The target was a peptidase inhibitor I78 family protein from Sphingomonas.

Target sequence: MTTVATYGLTAAAMIAALAGCATTPPPREPAGPCRVDEAVRMRYVGTRFRLPMRDEMRYATDSRIARVIRPGDITTQDFREDRLNILVDDARRVEGLRCG

Starting antibody Fv, numbered sequentially along each chain: VH: QVQLQESGPGLVQPSQSLSITCTVSGFSLDDNDIHWVRQSPGKGLEWLGVIKLNGNTDYNAAFISRLSISKDNSKSQVFFKMNSLQTNDTAIYFCVRRGYFTPSSVYWGQGTLVTVSA VL: DVLMTQTPLSLPVSLGDQASISCRSSQTLLDDDGDNRLEWYLQKPGQSPKLLIYKASNRLSGVPDRFSGSGSGTDFTLKISRVEAADLGVYYCFQTLGSPKTFGGGTKLEIK

Co-folded model of the target and the binder:
């Protein structure tokens, strides 16, 4: 494999892309404060919840942590400005998003 | 002090409609689901449906053709309407809070007796 | 619909006895989060049902530790280690996983 060329990294880019994919640092971790805007609500509310969506919504709301809550669940009574609460009905549809 | 109070007609004639109002206090309908359950000697406890915090409803399929649940959050009221009553609809009707954020999130109203008789 | 079968229908006891009530569902009540969506209620005469146990085995705050729930999937049990007069009434299991949500037929705990 040749060194990096000034015009691009065609052959080096393939090896660098594999190394970059294998070693690419993760996106910057969300730290809060949690924000739920209209675009996020329109994207997720009313959809069927799937476990990978917890992290998707955490990143979309800049939340350090996220939890899923069903009706009648017993949860902690604290408030955390860096936490997203994902309210999921008994049919596993997203019914609401709340920071706290 | 969480309270749910059902107010209904008591007596209904066959083929008529039933309307019950559940008035709540001590919590917000914006953060709580309200379920409806009835209790009769012949069928025990039956779940009828729910109006969720966002206003969406889910009905027991056996009742969906004649049941409507709605609410007015600003009045802290939930409205239950069931059409085409028959004598086997005689029961105690309850509204039930199921919330998301409280340690004792399930609370039943006292119930209201509805008798369907000619 | 998820059929909920309770046994026995009537359970006569003496005060201080152990009581055991069975609830069987026609479908698993284990949800995608690994929780069993089953609740136990007690209804005393002239009162509304009151929640005792949620998620099959968790006692609600204020419920005495002589009440215990167990089981998973389709088979669930409520045990009362030493029955007191305040425990008499009708016990119901209730599932919230399926639609419609359904109750068991009830078990009347009464003095023999």
């Amino acid at each position: 494999m040749t060194t990096v060329a000034t015009y691009g990294l065609t052959a080096a880019a393939m090896i660098a892309a594999l190394a970059g994919c294998a070693t690419t640092p993760p996106p910057r971790e969300p730290a809060g404060p949690c924000r739920v805007d209209e675009a996020v609500r329109m994207r997720y509310v009313g959809t069927r919840f799937r476990l990978p969506m917890r992290d998707e919504m955490r990143y979309a709301t800049d939340s350090r942590i996220a939890r899923v809550i069903r009706p009648g669940d017993i949860t902690t009574q604290d408030f955390r400005e860096d936490r997203l609460n994902i309210l999921v009905d008994d049919a596993r549809r997203v019914e609401g998003l709340r920071c706290g | 002090q969480v309270q749910l109070q059902e107010s209904g007609p008591g007596l209904v004639q066959p083929s008529q409609s039933l309307s019950i109002t559940c008035t709540v206090s001590g919590f917000s309908l914006d953060d709580n689901d309200i379920h409806w359950v009835r209790q009769s000697p012949g069928k025990g406890l039956e779940w009828l449906g729910v109006i969720k915090l966002n206003g969406n409803t889910d009905y027991n399929a056996a009742f969906i053709s004649r049941l409507s649940i709605s609410k007015d959050n600003s009045k802290s009221q939930v409205f239950f309407k069931m059409n085409s009553l028959q004598t086997n609809d005689t029961a105690i009707y309850f509204c039930v809070r199921r919330g998301y954020f409280t340690p004792s999130s399930v609370y039943w109203g006292q119930g209201t007796l509805v008798t369907v008789s000619a | 619909d998820v059929l909920m079968t309770q046994t026995p229908l009537s359970l006569p006891v003496s005060l201080g006895d152990q009581a055991s009530i069975s609830c069987r569902s026609s479908q698993t009540l284990l949800d995608d989060d690994g929780d069993n969506r089953l609740e136990w209620y007690l209804q005393k005469p002239g009162q509304s049902p009151k929640l005792l146990i949620y998620k099959a085995s968790n006692r609600l705050s204020g419920v005495p530790d002589r009440f215990s729930g167990s089981g998973s999937g389709t088979d669930f049990t409520l045990k009362i280690s030493r029955v007191e007069a305040a425990d008499l009434g009708v016990y119901y299991c209730f599932q919230t996983l399926g639609s419609p949500k359904t109750f068991g037929g009830g078990t009347k705990l009464e003095i023999k």

All structures and binding outcomes here were predicted from modeled complexes, not measured.

The first mutant was VH F101I + VL D31F + VL D32H + VL D33V. VH F101 had rested against target I69, N85, L87 and R98, while the VL aspartates had formed salt bridges with target R70 and R92. According to the prediction, the combination made the binder worse at holding the target, and it was dropped. The mutant could not be placed reliably. Removing the acids and shrinking the aromatic side chain were both plausible causes.

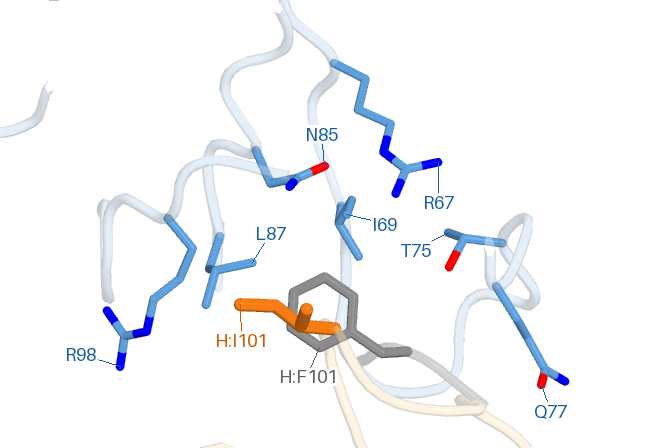
VH F101I near target I69, N85, L87 and R98, with the old side chain in gray, the new one in orange and target residues in blue. Throughout, dashed lines are the polar contacts of just the one model drawn; the text counts only contacts that most of the models share.

VH D30A changed a residue whose backbone had hydrogen-bonded to target R98. The variant gave about the same predicted affinity, so the starting design stayed. Alanine kept the bond, which suggested that the main chain did the work at this position.

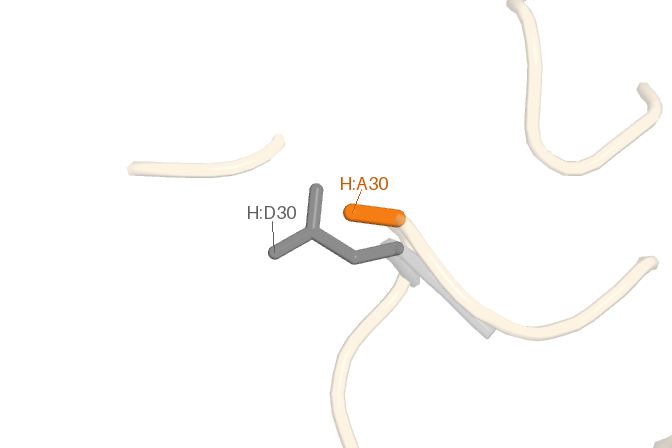
VH D30A, with no target residue close enough to be drawn.

VH L53D replaced a CDR-H2 leucine that had only grazed target L87, E95 and R98. The computed outcome was a less stable complex, and leucine was retained. No dependable binding geometry emerged, although an added negative charge near target E95 may have been repelled.

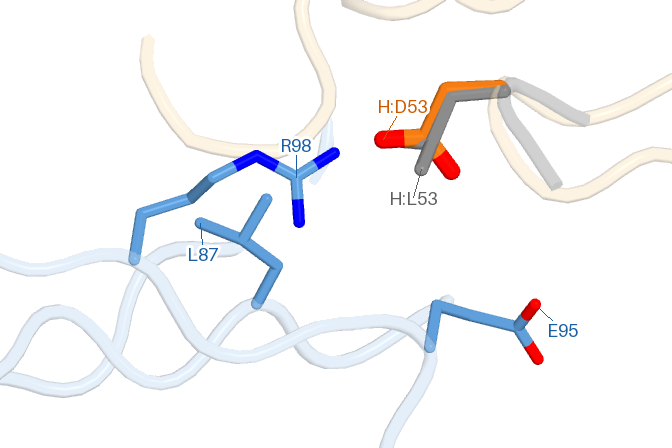
VH L53D, laid onto the earlier design's pose, beside target L87, E95 and R98.

Next came VH N54Y + VL D32E. The asparagine had hydrogen-bonded to target E95, and the aspartate had lain against target R92 in a salt bridge. The pair was predicted to improve the binder's hold, and this mutant became the best design so far. VH Y54 contacted target R41, V45 and E95 and hydrogen-bonded to target R98, while VL E32 kept its partner and added a bridge to target R48. Longer reach could have helped at either position.

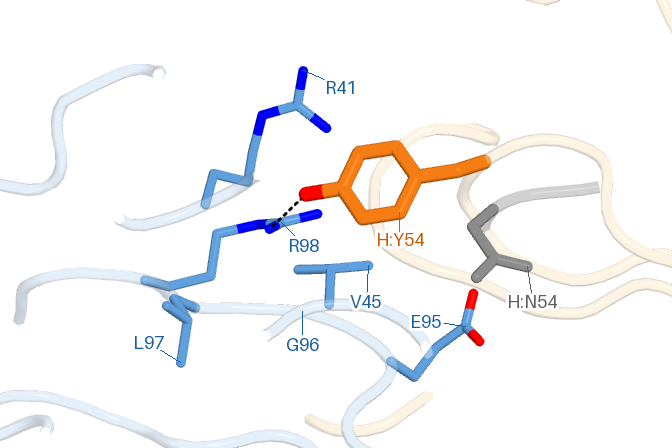
VH N54Y among target R41, V45, E95 and R98.

VH D33H changed a CDR-H1 aspartate that had sat close to another acid, target E95. The variant gave a large gain in predicted affinity and was carried forward. Histidine packed against target P71 and E95 and hydrogen-bonded to the latter. Nearby, VH Y100 gained hydrogen bonds to target E95 and the V88 backbone, although VH K52 and Y54 gave up some contacts. Because the mutation stood alone, it earned the credit: it probably turned a repulsion between carboxylates into a favorable polar contact.

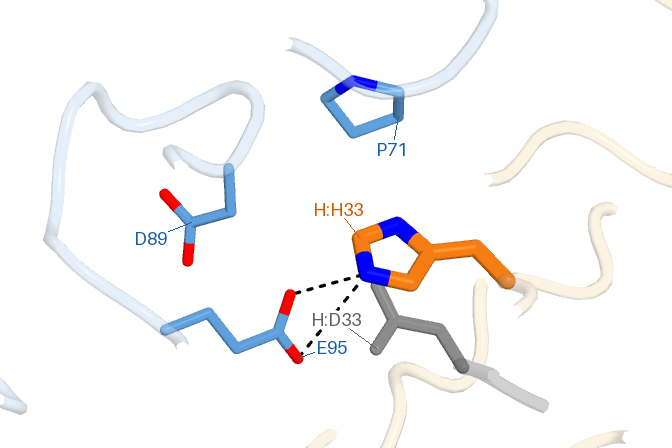
VH D33H beside target P71, D89 and E95.

In VH Y100F + VH T102G + VL D33E, the original tyrosine had made those hydrogen bonds while lying against target I69, R70, P71, L87 and V88. The threonine had paired backbones with target T75, and the aspartate had bridged target R70 and R92. The modeled outcome was a destabilized complex, so the set was discarded. VH F100 kept most of the packing but lost the hydrogen bonds, VH G102 added a bond to target T75, and VL E33 kept both bridges. The missing hydroxyl may have cost something in this setting, but its effect was not isolated.

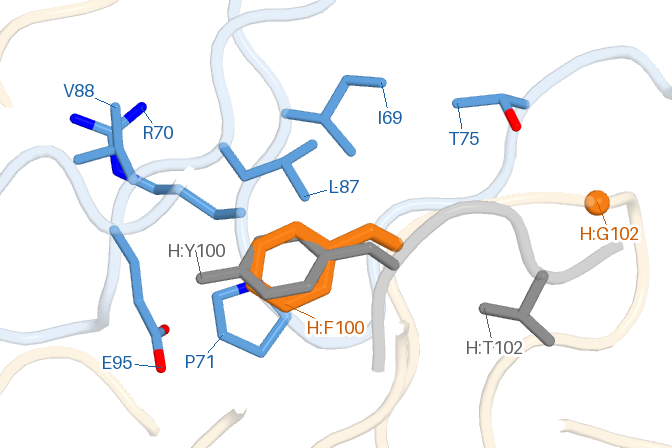
VH Y100F + VH T102G with target I69, P71, T75, L87, V88 and E95.

VH Y54K + VH Y100H + VL D31Q altered the ring resting on target E95, the ring covering the patch around target I69 and L87, and an acid paired with target R70. According to the prediction, this made the binder far worse at holding the target, and nothing was kept. Its placement was too uncertain to assign contacts. A smaller, more polar ring on a hydrophobic patch and a lost charge pair were reasonable suspects.

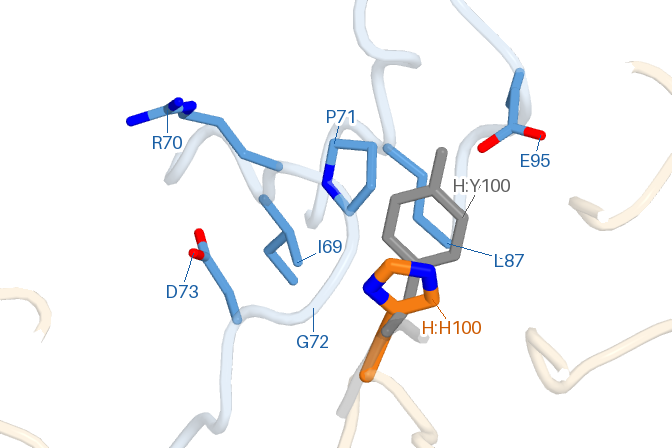
VH Y100H near target I69, R70, P71, L87 and E95.

VH H33G + VL D31S replaced the histidine touching target P71 and E95 and the aspartate bridging target R70. The variant showed a large loss of predicted affinity and was set aside. Neither new residue kept a lasting contact, and the backbone bond between VH T102 and target T75 disappeared. New contacts from VH S105 and VL R37 apparently could not make up for these losses.

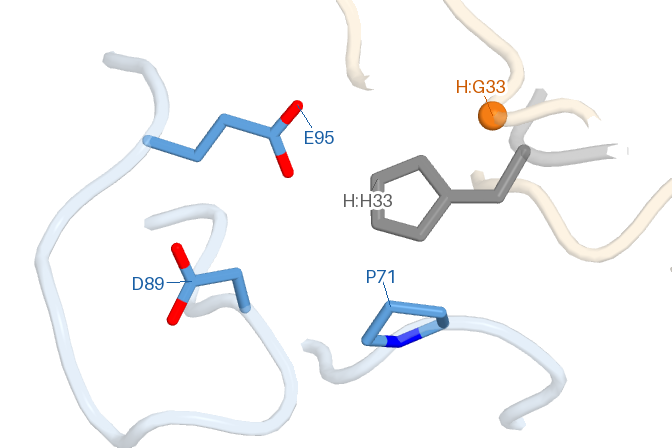
VH H33G beside target P71, D89 and E95.

VH T102G + VL D33E + VL K101L revisited the residues facing target T75, R70 and R92, and also changed a CDR-L3 lysine salt-bridged to target D90. The computed outcome was a more stable complex, which became the best design so far. VH G102 again added a bond to target T75. VL E33 bridged target R70 and touched V68, while VL L101 rested on target D90 without a charge pair. Elsewhere, VH R98 and S105 bonded to the backbones of target P71 and D73. The earlier mutant sharing the first two mutations had differed at both VH 100 and VL 101, so the reversal could have reflected the retained tyrosine, the new leucine or both.

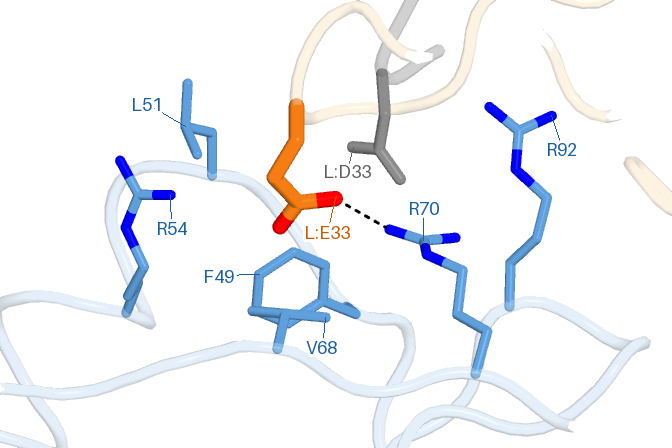
VL D33E among target R54, V68, R70 and R92.

VL L97V shortened a CDR-L3 side chain that had leaned on target R92. The binder was predicted to hold the target about as well as before, and leucine stayed. Valine only brushed target D90 and R92, suggesting that the lost packing had contributed little.

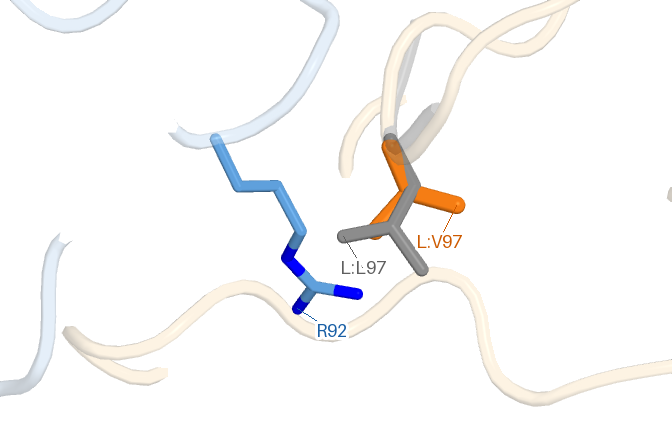
VL L97V beside target R92.

VH K52H + VH G99H + VL G98Y followed. The lysine had bridged target D89, VH G99 had paired backbones with target G72, and VL G98 had scarcely reached target D90. The variant gave a large loss in predicted affinity and was rejected. With no trustworthy model of the complex, the cause remained open; the lost salt bridge or crowding by rings in place of glycines could have contributed.

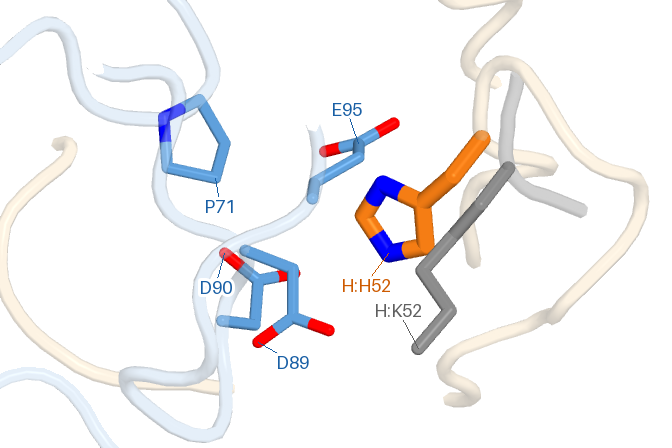
VH K52H near target P71, D89, D90 and E95.

VH D31M + VL L30V changed an aspartate bridged to target R98 and a leucine in marginal contact with target R92. The modeled outcome was essentially unchanged stability, and neither mutation was adopted. Methionine lay along target R98, while valine made no persistent contact. Packing may have substituted for the salt bridge, or that bridge may have mattered little.

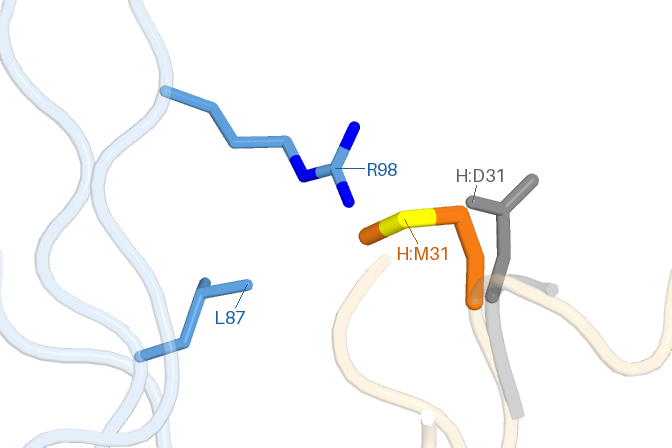
VH D31M beside target L87 and R98.

In VH Y100F + VL L60F + VL T96S + VL G98E, the tyrosine had covered the hydrophobic patch and bonded to target E95, the leucine had touched target I74, and the other two residues had skimmed target D90. According to the prediction, the binder held the target better, and this became the best design so far. VL E98 gained packing and a salt bridge with target R92. VL F60 stayed on target I74, VL S96 remained peripheral, and VH F100 kept most of its packing. The new bridge was a plausible but unisolated contributor, and the tyrosine hydroxyl appeared dispensable in this combination.

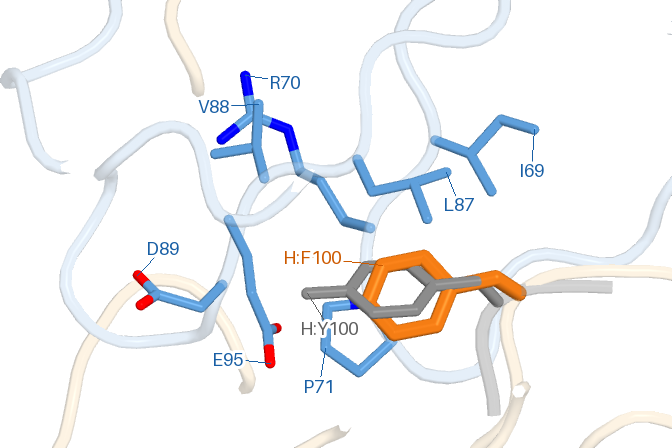
VH Y100F among target I69, R70, P71, L87 and E95.

VL D31N + VL R37L neutralized two CDR-L1 residues. The aspartate had bridged target R70; the arginine had bridged target D73 while lying against R70 despite their like charges. The variant lost predicted affinity and was not kept. Both replacements only grazed target R70, so any relief of repulsion was probably outweighed by the missing salt bridges.

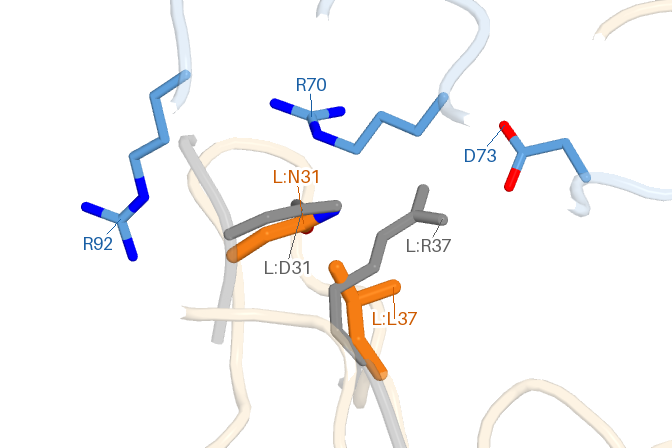
VL R37L + VL D31N near target R70, D73 and R92.

VH D30Y + VH K52H + VH F101N + VH G102S changed, respectively, residues that had bonded to target R98, bridged D89, covered I69, N85 and L87, and bonded to T75. The computed outcome was a greatly destabilized complex, and the mutations were dropped. VH Y30 made no lasting contact, VH H52 touched target D89 without a salt bridge, and VH N101 and S102 barely reached the target. Losing aromatic packing, backbone bonds and a charge pair together probably explained the size of the drop.

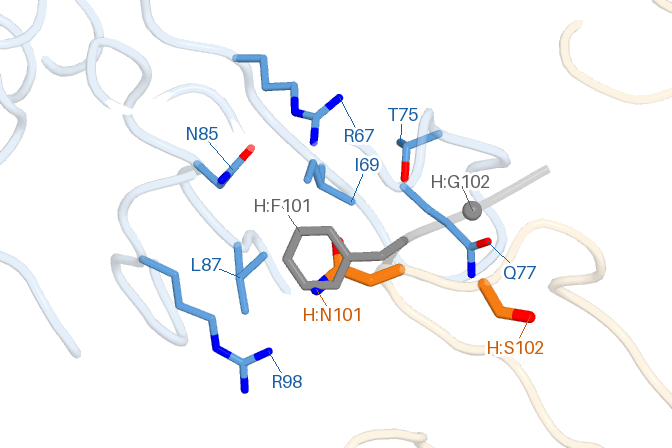
VH F101N + VH G102S near target I69, T75, Q77, N85 and L87.

The best design overall carried VH D33H + N54Y + Y100F + T102G and VL D32E + D33E + L60F + T96S + G98E + K101L. It was predicted to bind far better than the start, with a confidently modeled interface.

Final sequence: VH: QVQLQESGPGLVQPSQSLSITCTVSGFSLDDNHIHWVRQSPGKGLEWLGVIKLYGNTDYNAAFISRLSISKDNSKSQVFFKMNSLQTNDTAIYFCVRRGFFGPSSVYWGQGTLVTVSA VL: DVLMTQTPLSLPVSLGDQASISCRSSQTLLDEEGDNRLEWYLQKPGQSPKLLIYKASNRFSGVPDRFSGSGSGTDFTLKISRVEAADLGVYYCFQSLESPLTFGGGTKLEIK

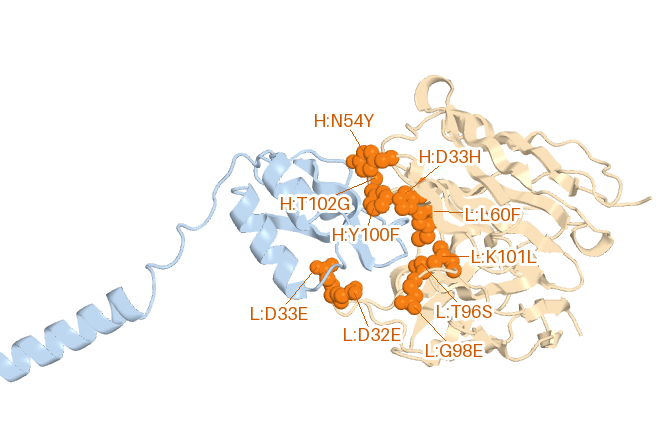
The whole final complex, with the target in pale blue, the binder in pale orange and side chains that differ from the start as orange spheres.

Taken together, the predictions favored large aromatic side chains at VH 100 and 101 over the patch around target I69 and L87, flanked by glycines at VH 99 and 102 whose backbones bonded to target G72 and T75. Around target D89 and E95, they favored lysine at VH 52, tyrosine at VH 54 and, most clearly, histidine at VH 33. They favored acids at VL 31, 32, 33 and 98 facing target R54, R70 and R92, with VL R37 paired to target D73. Most of these preferences came from combined mutations and were less certain individually. VH 30, VH 31 and VL 97 tolerated some change. The predictions argued against acids near target E95, smaller or polar replacements for the central rings, and removal of the charged partners of target R70, D73 and D89.